Target, holo-[acyl-carrier-protein] synthase: MIVGFGIDIMSTERIKKAIDRFGDRFIKRIYTSREIELVSRRKNQYEVYAAYWAVKEATMKALGTGNRMGVYFKDIEILHEKSGKPYLRLYNWSKKHADKLGVKNVAVSMSHLEDIVVGSVIFED

Starting nanobody, numbered sequentially along the chain: QLQLVESGGGLVQAGGSMRLSCAASRNIDDFIMGWHRQAPGKQRELVAKIVFYLPYYADSVKGRFTISRDNTKNTVYLQMNSLKVEDTAVYYCAALELFTQTKYWGQGTQVTVSS

Computed backbone of the complex, before any changes:
Amino acid sequence: MIVGFGIDIMSTERIKKAIDRFGDRFIKRIYTSREIELVSRRKNQYEVYAAYWAVKEATMKALGTGNRMGVYFKDIEILHEKSGKPYLRLYNWSKKHADKLGVKNVAVSMSHLEDIVVGSVIFED
Amino acid sequence: QLQLVESGGGLVQAGGSMRLSCAASRNIDDFIMGWHRQAPGKQRELVAKIVFYLPYYADSVKGRFTISRDNTKNTVYLQMNSLKVEDTAVYYCAALELFTQTKYWGQGTQVTVSS
Repeated sequence: MIVGFGIDIMSTERIKKAIDRFGDRFIKRIYTSREIELVSRRKNQYEVYAAYWAVKEATMKALGTGNRMGVYFKDIEILHEKSGKPYLRLYNWSKKHADKLGVKNVAVSMSHLEDIVVGSVIFED
Repeated sequence: QLQLVESGGGLVQAGGSMRLSCAASRNIDDFIMGWHRQAPGKQRELVAKIVFYLPYYADSVKGRFTISRDNTKNTVYLQMNSLKVEDTAVYYCAALELFTQTKYWGQGTQVTVSS
């Protein structure tokens, strides 16, 4: 049974402007070291950062109705299998809440068109 | 310690506009800033937040409300347009310090939308 669903969109240009203005303060507060390393190997870095942002926000939505201002972006980590398929690792409050919902499976998808990226997350028990 | 003081609330007719301000007692560069609201008998809900300069809105207010921040004045704004009776609530300014994740709340300002 689906116990959570989230979708979010983000502009690559908005993420680029945040990175250009705030540099490491933005990057290191939002993304994990493994995410940063993975992005550093990519040609389309701003697009990947924007996609990870969208997935993090989509995950916050999928975790429930808590209207949390302060969900911790680094507690939602996007990783990739050898095939390139994305998956999530959750920590701290995000992990605890997912366990409370009975989440056993997670589906993650990301896509982009021009300047816009979309991220989606489905939690299944 | 961070102190937040809201202003700009009051009575407005449906369809009208109102701008809320939140003055912070010190620099807000490293804070997520946001607005929450609580209607009588309901739980406090997020209205808008701004992470660095990237805004985020609850679906119920998208296209009608705009959050902005002026870090040189340590101030956050909520411009509310096309107000509905359902927007009647106490509005709270909120801050989350990015490094420590410490939360701070204002005391709230009443917004009343009359039909």

Every structure and outcome here is a computed prediction, and none rests on a binding measurement.

## Gln101 to Phe

Mutating Gln101 to Phe in the binder's CDR3 sharply decreases predicted affinity. The glutamine rests against target Tyr72, whereas the variant has no reliable modelled pose. A rigid ring may not fit where the flexible amide does.

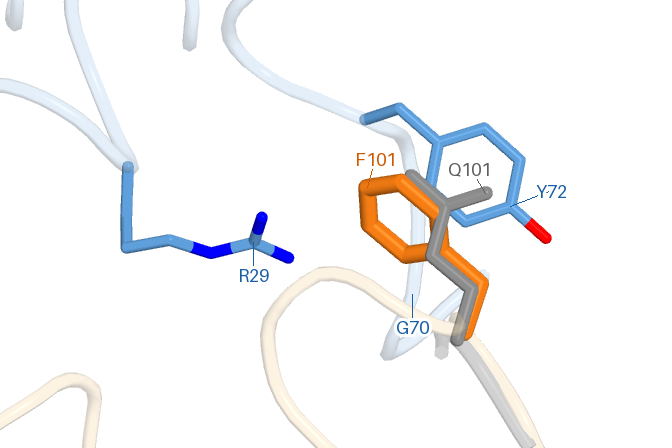
Gln101 to Phe, laid onto the parent's pose, with the old side chain gray, the new one orange and target Arg29, Gly70 and Tyr72 blue. Here and below, any dashes link polar atoms that lie close in one sampled model; the description keeps to bonds found in a majority of the models.

## Met33 to Leu and Leu96 to Gln

With Met33 to Leu in CDR1 and Leu96 to Gln in CDR3, predicted affinity decreases. Position 33 only grazes target Met69 either way, while Gln96 lies against target Met69 and Val71, a fuller contact than leucine makes. Binder Tyr53, however, loses its hydrogen bond to the backbone of target Arg14. Neither mutation can be blamed alone.

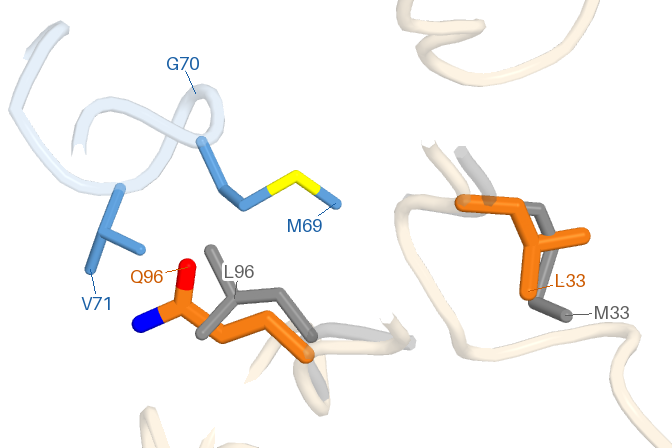
Met33 to Leu and Leu96 to Gln near target Met69, Gly70 and Val71.

## Phe52 to Leu

Phe52 to Leu in CDR2 brings a large decrease in predicted affinity. The ring nestles among Phe22, Arg25 and Phe26 on a target helix, and without it the binder cannot be placed with confidence. Leucine probably lacks the broad, flat surface that suits this aromatic patch.

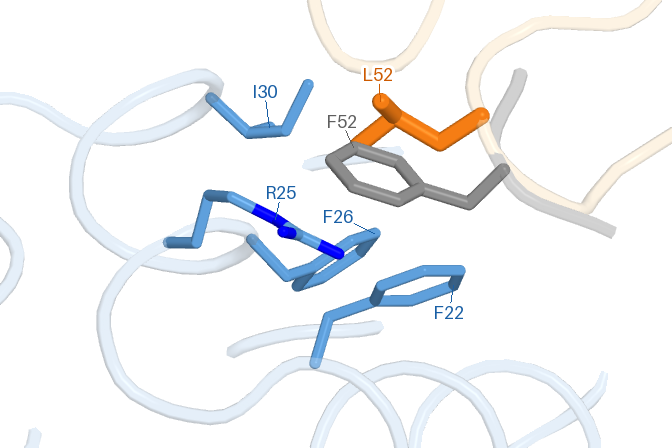
Phe52 to Leu with target Phe22, Arg25, Phe26 and Ile30.

## Tyr53 to Asp

Changing Tyr53 to Asp in CDR2 leaves predicted affinity about the same. Tyrosine lies along target Arg14, Lys17 and Ala18 and hydrogen-bonds to the Arg14 backbone. Aspartate instead forms a salt bridge with target Arg21 and touches Phe22, apparently an even trade. The starting design remains the parent sequence.

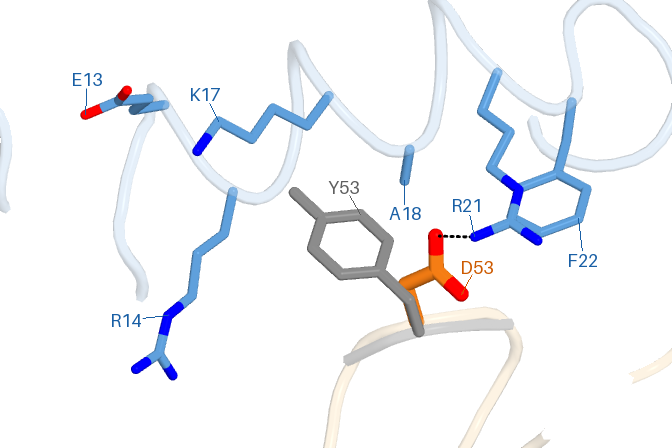
Tyr53 to Asp with target Arg14, Lys17, Ala18, Arg21 and Phe22.

## Gly34 to Lys and Tyr56 to His

This variant pairs Gly34 to Lys in CDR1 with Tyr56 to His in CDR2, and predicted affinity decreases steeply. In the parent sequence, Gly34 brushes target Met69, and Tyr56 hydrogen-bonds to target Asp8 and leans on Glu57. No dependable pose emerges for the variant. Crowding by lysine, loss of the tyrosine contacts or both could be responsible.

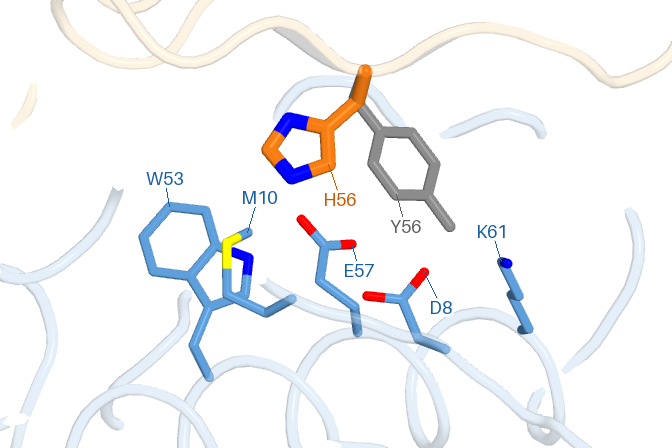
Tyr56 to His, laid onto the parent's pose, near target Asp8, Glu57 and Lys61.

## Asp30 to Tyr and Tyr53 to Glu

Together, Asp30 to Tyr in CDR1 and Tyr53 to Glu in CDR2 decrease predicted affinity. Tyr30 finds no steady contact to replace the salt bridge with target Arg25, and Glu53 only skims target Arg14. The pose shifts, and binder Lys49 loses its salt bridge to target Glu57. New contacts with the target loop at Gly66 and Arg68 seem not to compensate.

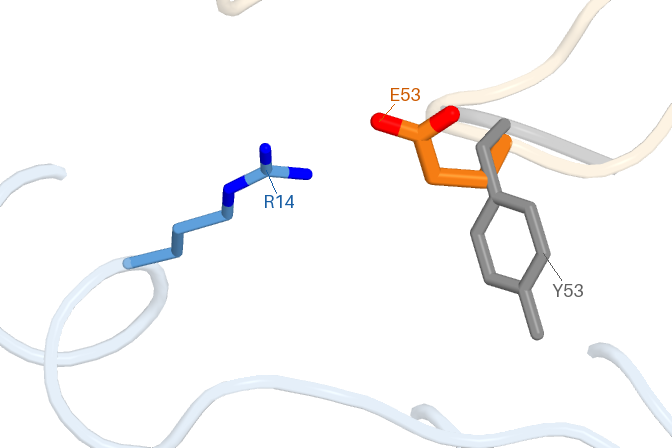
Tyr53 to Glu beside target Arg14, with the parent binder laid onto the new pose.

## Phe99 to Tyr

After Phe99 to Tyr in CDR3, predicted affinity is essentially unchanged. Phenylalanine sits against target Arg29, while tyrosine makes only glancing contact with target Arg25 and Arg29. Close ring packing here appears dispensable, and the mutation is not kept.

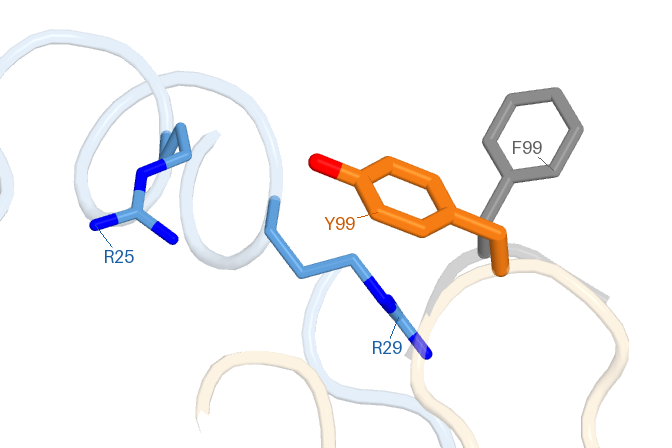
Phe99 to Tyr near target Arg25 and Arg29.

## Leu54 to Ile and Pro55 to Ile

The CDR2 mutations Leu54 to Ile and Pro55 to Ile make little difference to predicted affinity. Ile54 gives up target Arg14 but keeps Phe26 and Trp53, and Ile55 just reaches Arg14, where proline has no steady contact. Retaining the aromatic partners may be enough. Neither mutation carries forward.

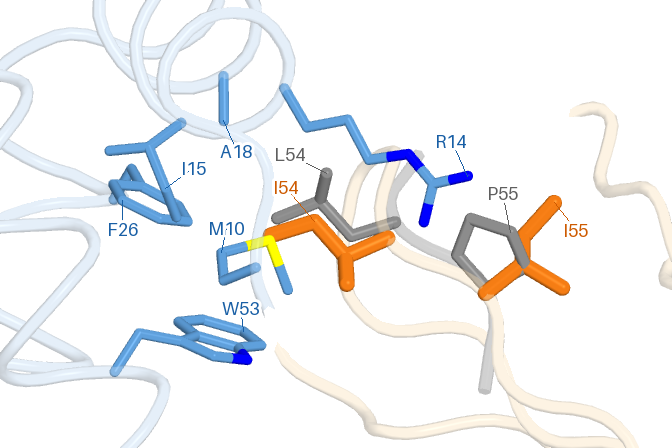
Leu54 to Ile and Pro55 to Ile with target Arg14, Phe26 and Trp53.

## Tyr53 to Asp and Phe99 to Arg

When Tyr53 to Asp is combined with Phe99 to Arg, predicted affinity increases. Asp53 again pairs with target Arg21, and the backbone of binder Asp29 gains a hydrogen bond to target Arg25. Since Asp53 alone is neutral, the gain seems to need Arg99, yet its own contact, a like charge near target Arg29, does not explain it. This variant becomes the parent sequence.

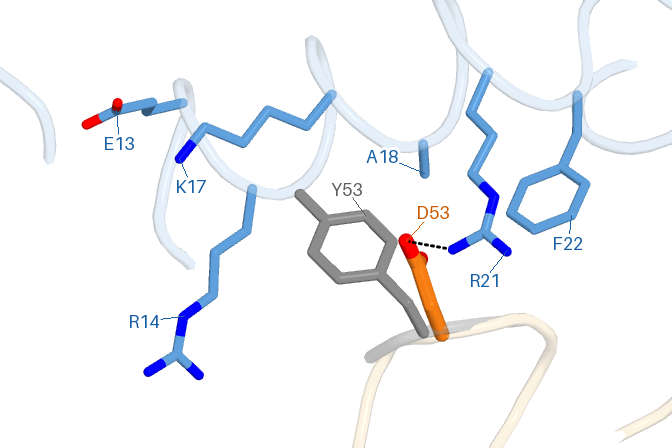
Tyr53 to Asp amid target Arg14, Lys17, Ala18, Arg21 and Phe22.

## Leu98 to Tyr

With Leu98 to Tyr in CDR3, predicted affinity holds steady. Either side chain lies against target Arg29, so the ring seems to add little. Leucine stays.

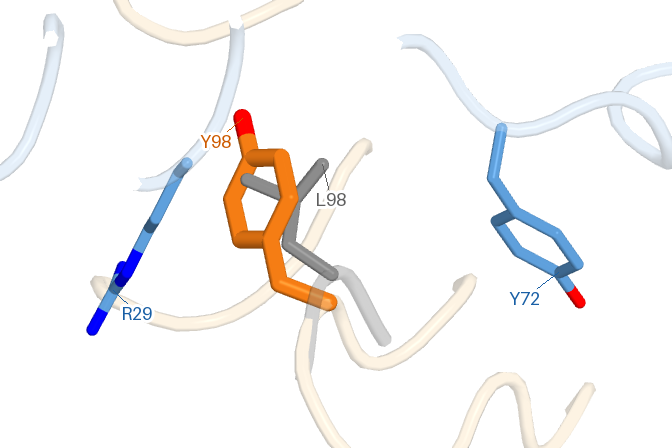
Leu98 to Tyr near target Arg29 and Tyr72.

## Ile32 to Thr and Tyr56 to Asp

Ile32 to Thr in CDR1 plus Tyr56 to Asp in CDR2 leaves predicted affinity roughly level. Thr32 keeps target Met69 but loses Phe73. Asp56 gives up the tyrosine's contact with target Lys61 and sits near the target's acidic Asp8 and Glu57. These contacts look unfavorable and do not account for the tolerance. The parent sequence is retained.

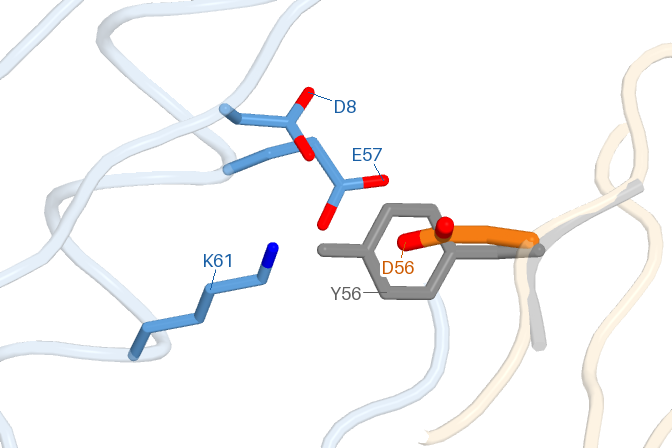
Tyr56 to Asp with target Asp8, Glu57 and Lys61.

## Phe52 to Leu alongside Asp53 and Arg99

Made in the current parent sequence, Phe52 to Leu again decreases predicted affinity greatly. Leucine keeps target Phe22 and Phe26 and reaches Ala18 and Trp53, but loses Arg25, Arg29 and Ile30. Binder Asp29, Asp30 and Asp53 also lose contacts, suggesting that the ring helps seat both CDR1 and CDR2.

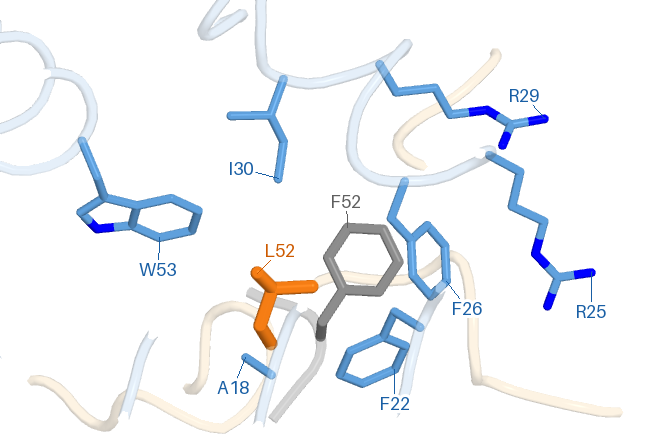
Phe52 to Leu among target Ala18, Phe22, Arg25, Phe26, Arg29, Ile30 and Trp53.

## Lys49 to Tyr

Lys49 to Tyr in CDR2 causes a steep decrease in predicted affinity. Lysine forms a salt bridge with target Glu57 and lies against Met69, while the variant has no trustworthy pose. Tyrosine cannot supply the positive charge, and its bulk may also interfere.

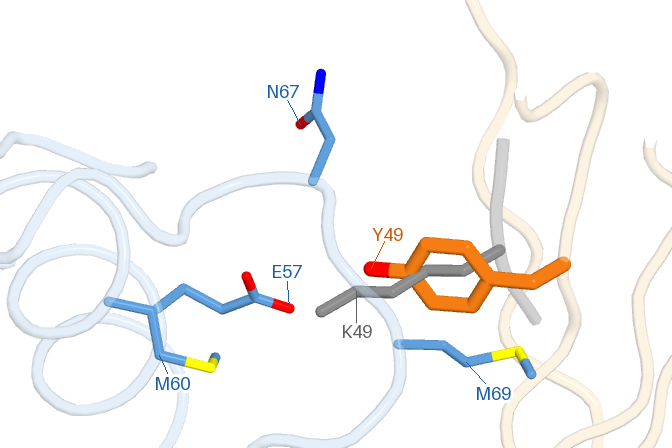
Lys49 to Tyr with target Glu57, Met60, Asn67 and Met69.

## Lys103 to Glu

Reversing a CDR3 charge with Lys103 to Glu increases predicted affinity. Lysine sits near the similarly charged target Arg68, whereas glutamate forms a salt bridge with it and hydrogen-bonds to the target Met69 backbone. Binder framework residues His36 and Arg44 also gain hydrogen bonds to this loop's backbone. Turning repulsion into attraction is the likely cause, and Glu103 joins the parent sequence.

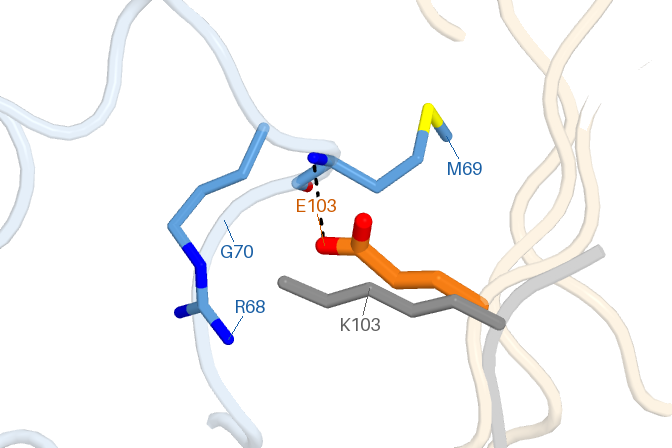
Lys103 to Glu beside target Arg68, Met69 and Gly70.

## Asp53 to Leu

On mutating Asp53 to Leu in CDR2, predicted affinity decreases. Leucine contacts target Ala18 and Phe22 but cannot keep the salt bridge to Arg21. Nonpolar contact alone seems a poor substitute at a position where aspartate and tyrosine each make a polar interaction.

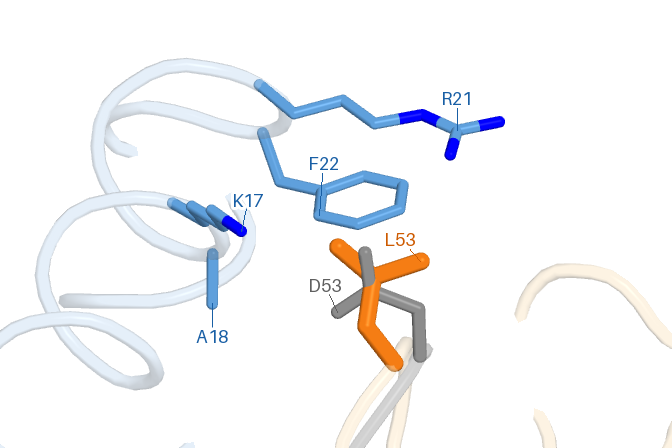
Asp53 to Leu with target Lys17, Ala18, Arg21 and Phe22.

## Ile32 to Ala

Trimming Ile32 to Ala in CDR1 gives an increase in predicted affinity. Isoleucine touches target Met69 and Phe73, while alanine meets Val71. Binder Lys49 gains a hydrogen bond to the target Gly70 backbone and binder Glu103 gains one to target Tyr72, although several framework hydrogen bonds are lost. The smaller side chain may let the target loop settle differently. Ala32 is carried forward.

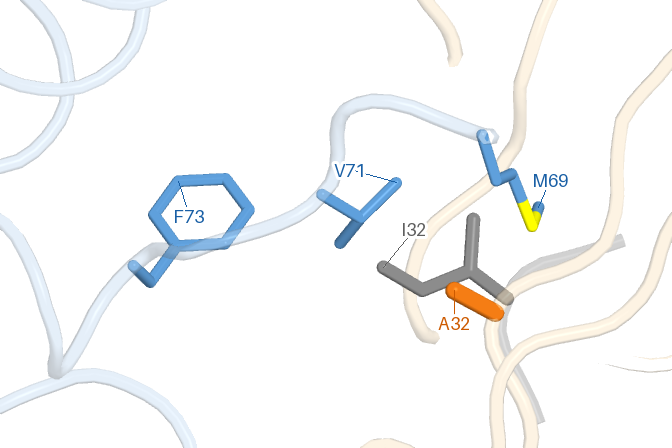
Ile32 to Ala near target Met69, Val71 and Phe73.

## Leu54 to Phe

Enlarging Leu54 to Phe in CDR2 decreases predicted affinity. The ring keeps target Arg14, Phe26 and Trp53 and adds Met10, Ile15 and Ala18, but binder Trp105 loses its hold on target Arg68 and Met69. Extra bulk here may disturb the fit elsewhere, so leucine stays.

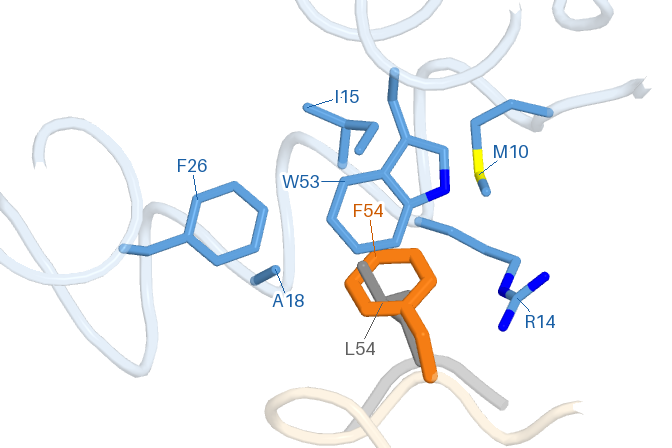
Leu54 to Phe among target Met10, Arg14, Ile15, Ala18, Phe26 and Trp53.

## What the predictions favor

The best design carries Ile32 to Ala, Tyr53 to Asp, Phe99 to Arg and Lys103 to Glu. Its interface is confidently modelled, and its predicted affinity is far above that of the start.

Final sequence: QLQLVESGGGLVQAGGSMRLSCAASRNIDDFAMGWHRQAPGKQRELVAKIVFDLPYYADSVKGRFTISRDNTKNTVYLQMNSLKVEDTAVYYCAALELRTQTEYWGQGTQVTVSS

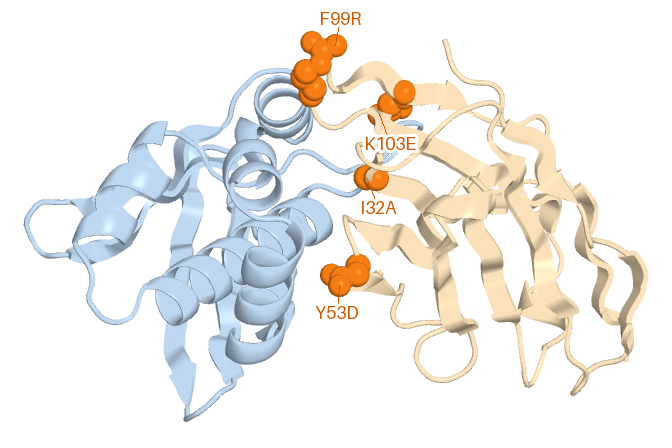
The final complex, with the target pale blue, the binder pale orange and the mutated side chains as orange spheres.

The predictions favor a hydrophobic CDR2 core against the target's helices. Binder position 52 needs phenylalanine over leucine to cover target Phe22, Phe26 and their neighbors. Position 54 suits a medium aliphatic side chain against target Phe26 and Trp53.

Around this core, they favor complementary charges: binder Lys49 with target Glu57, binder Glu103 with target Arg68 and, less certainly, binder Asp30 with target Arg25. Position 53 suits a side chain that makes a polar interaction, such as aspartate with target Arg21, which improves on tyrosine only when accompanied by binder Arg99. Facing the target loop around Met69, alanine is preferred to isoleucine at binder position 32.

The changes to avoid in the binder are leucine at 52 or 53, a positive charge at 103, and aromatic bulk at 49, 54 or 101. Added local contact does not by itself increase predicted affinity, particularly when interactions elsewhere are lost.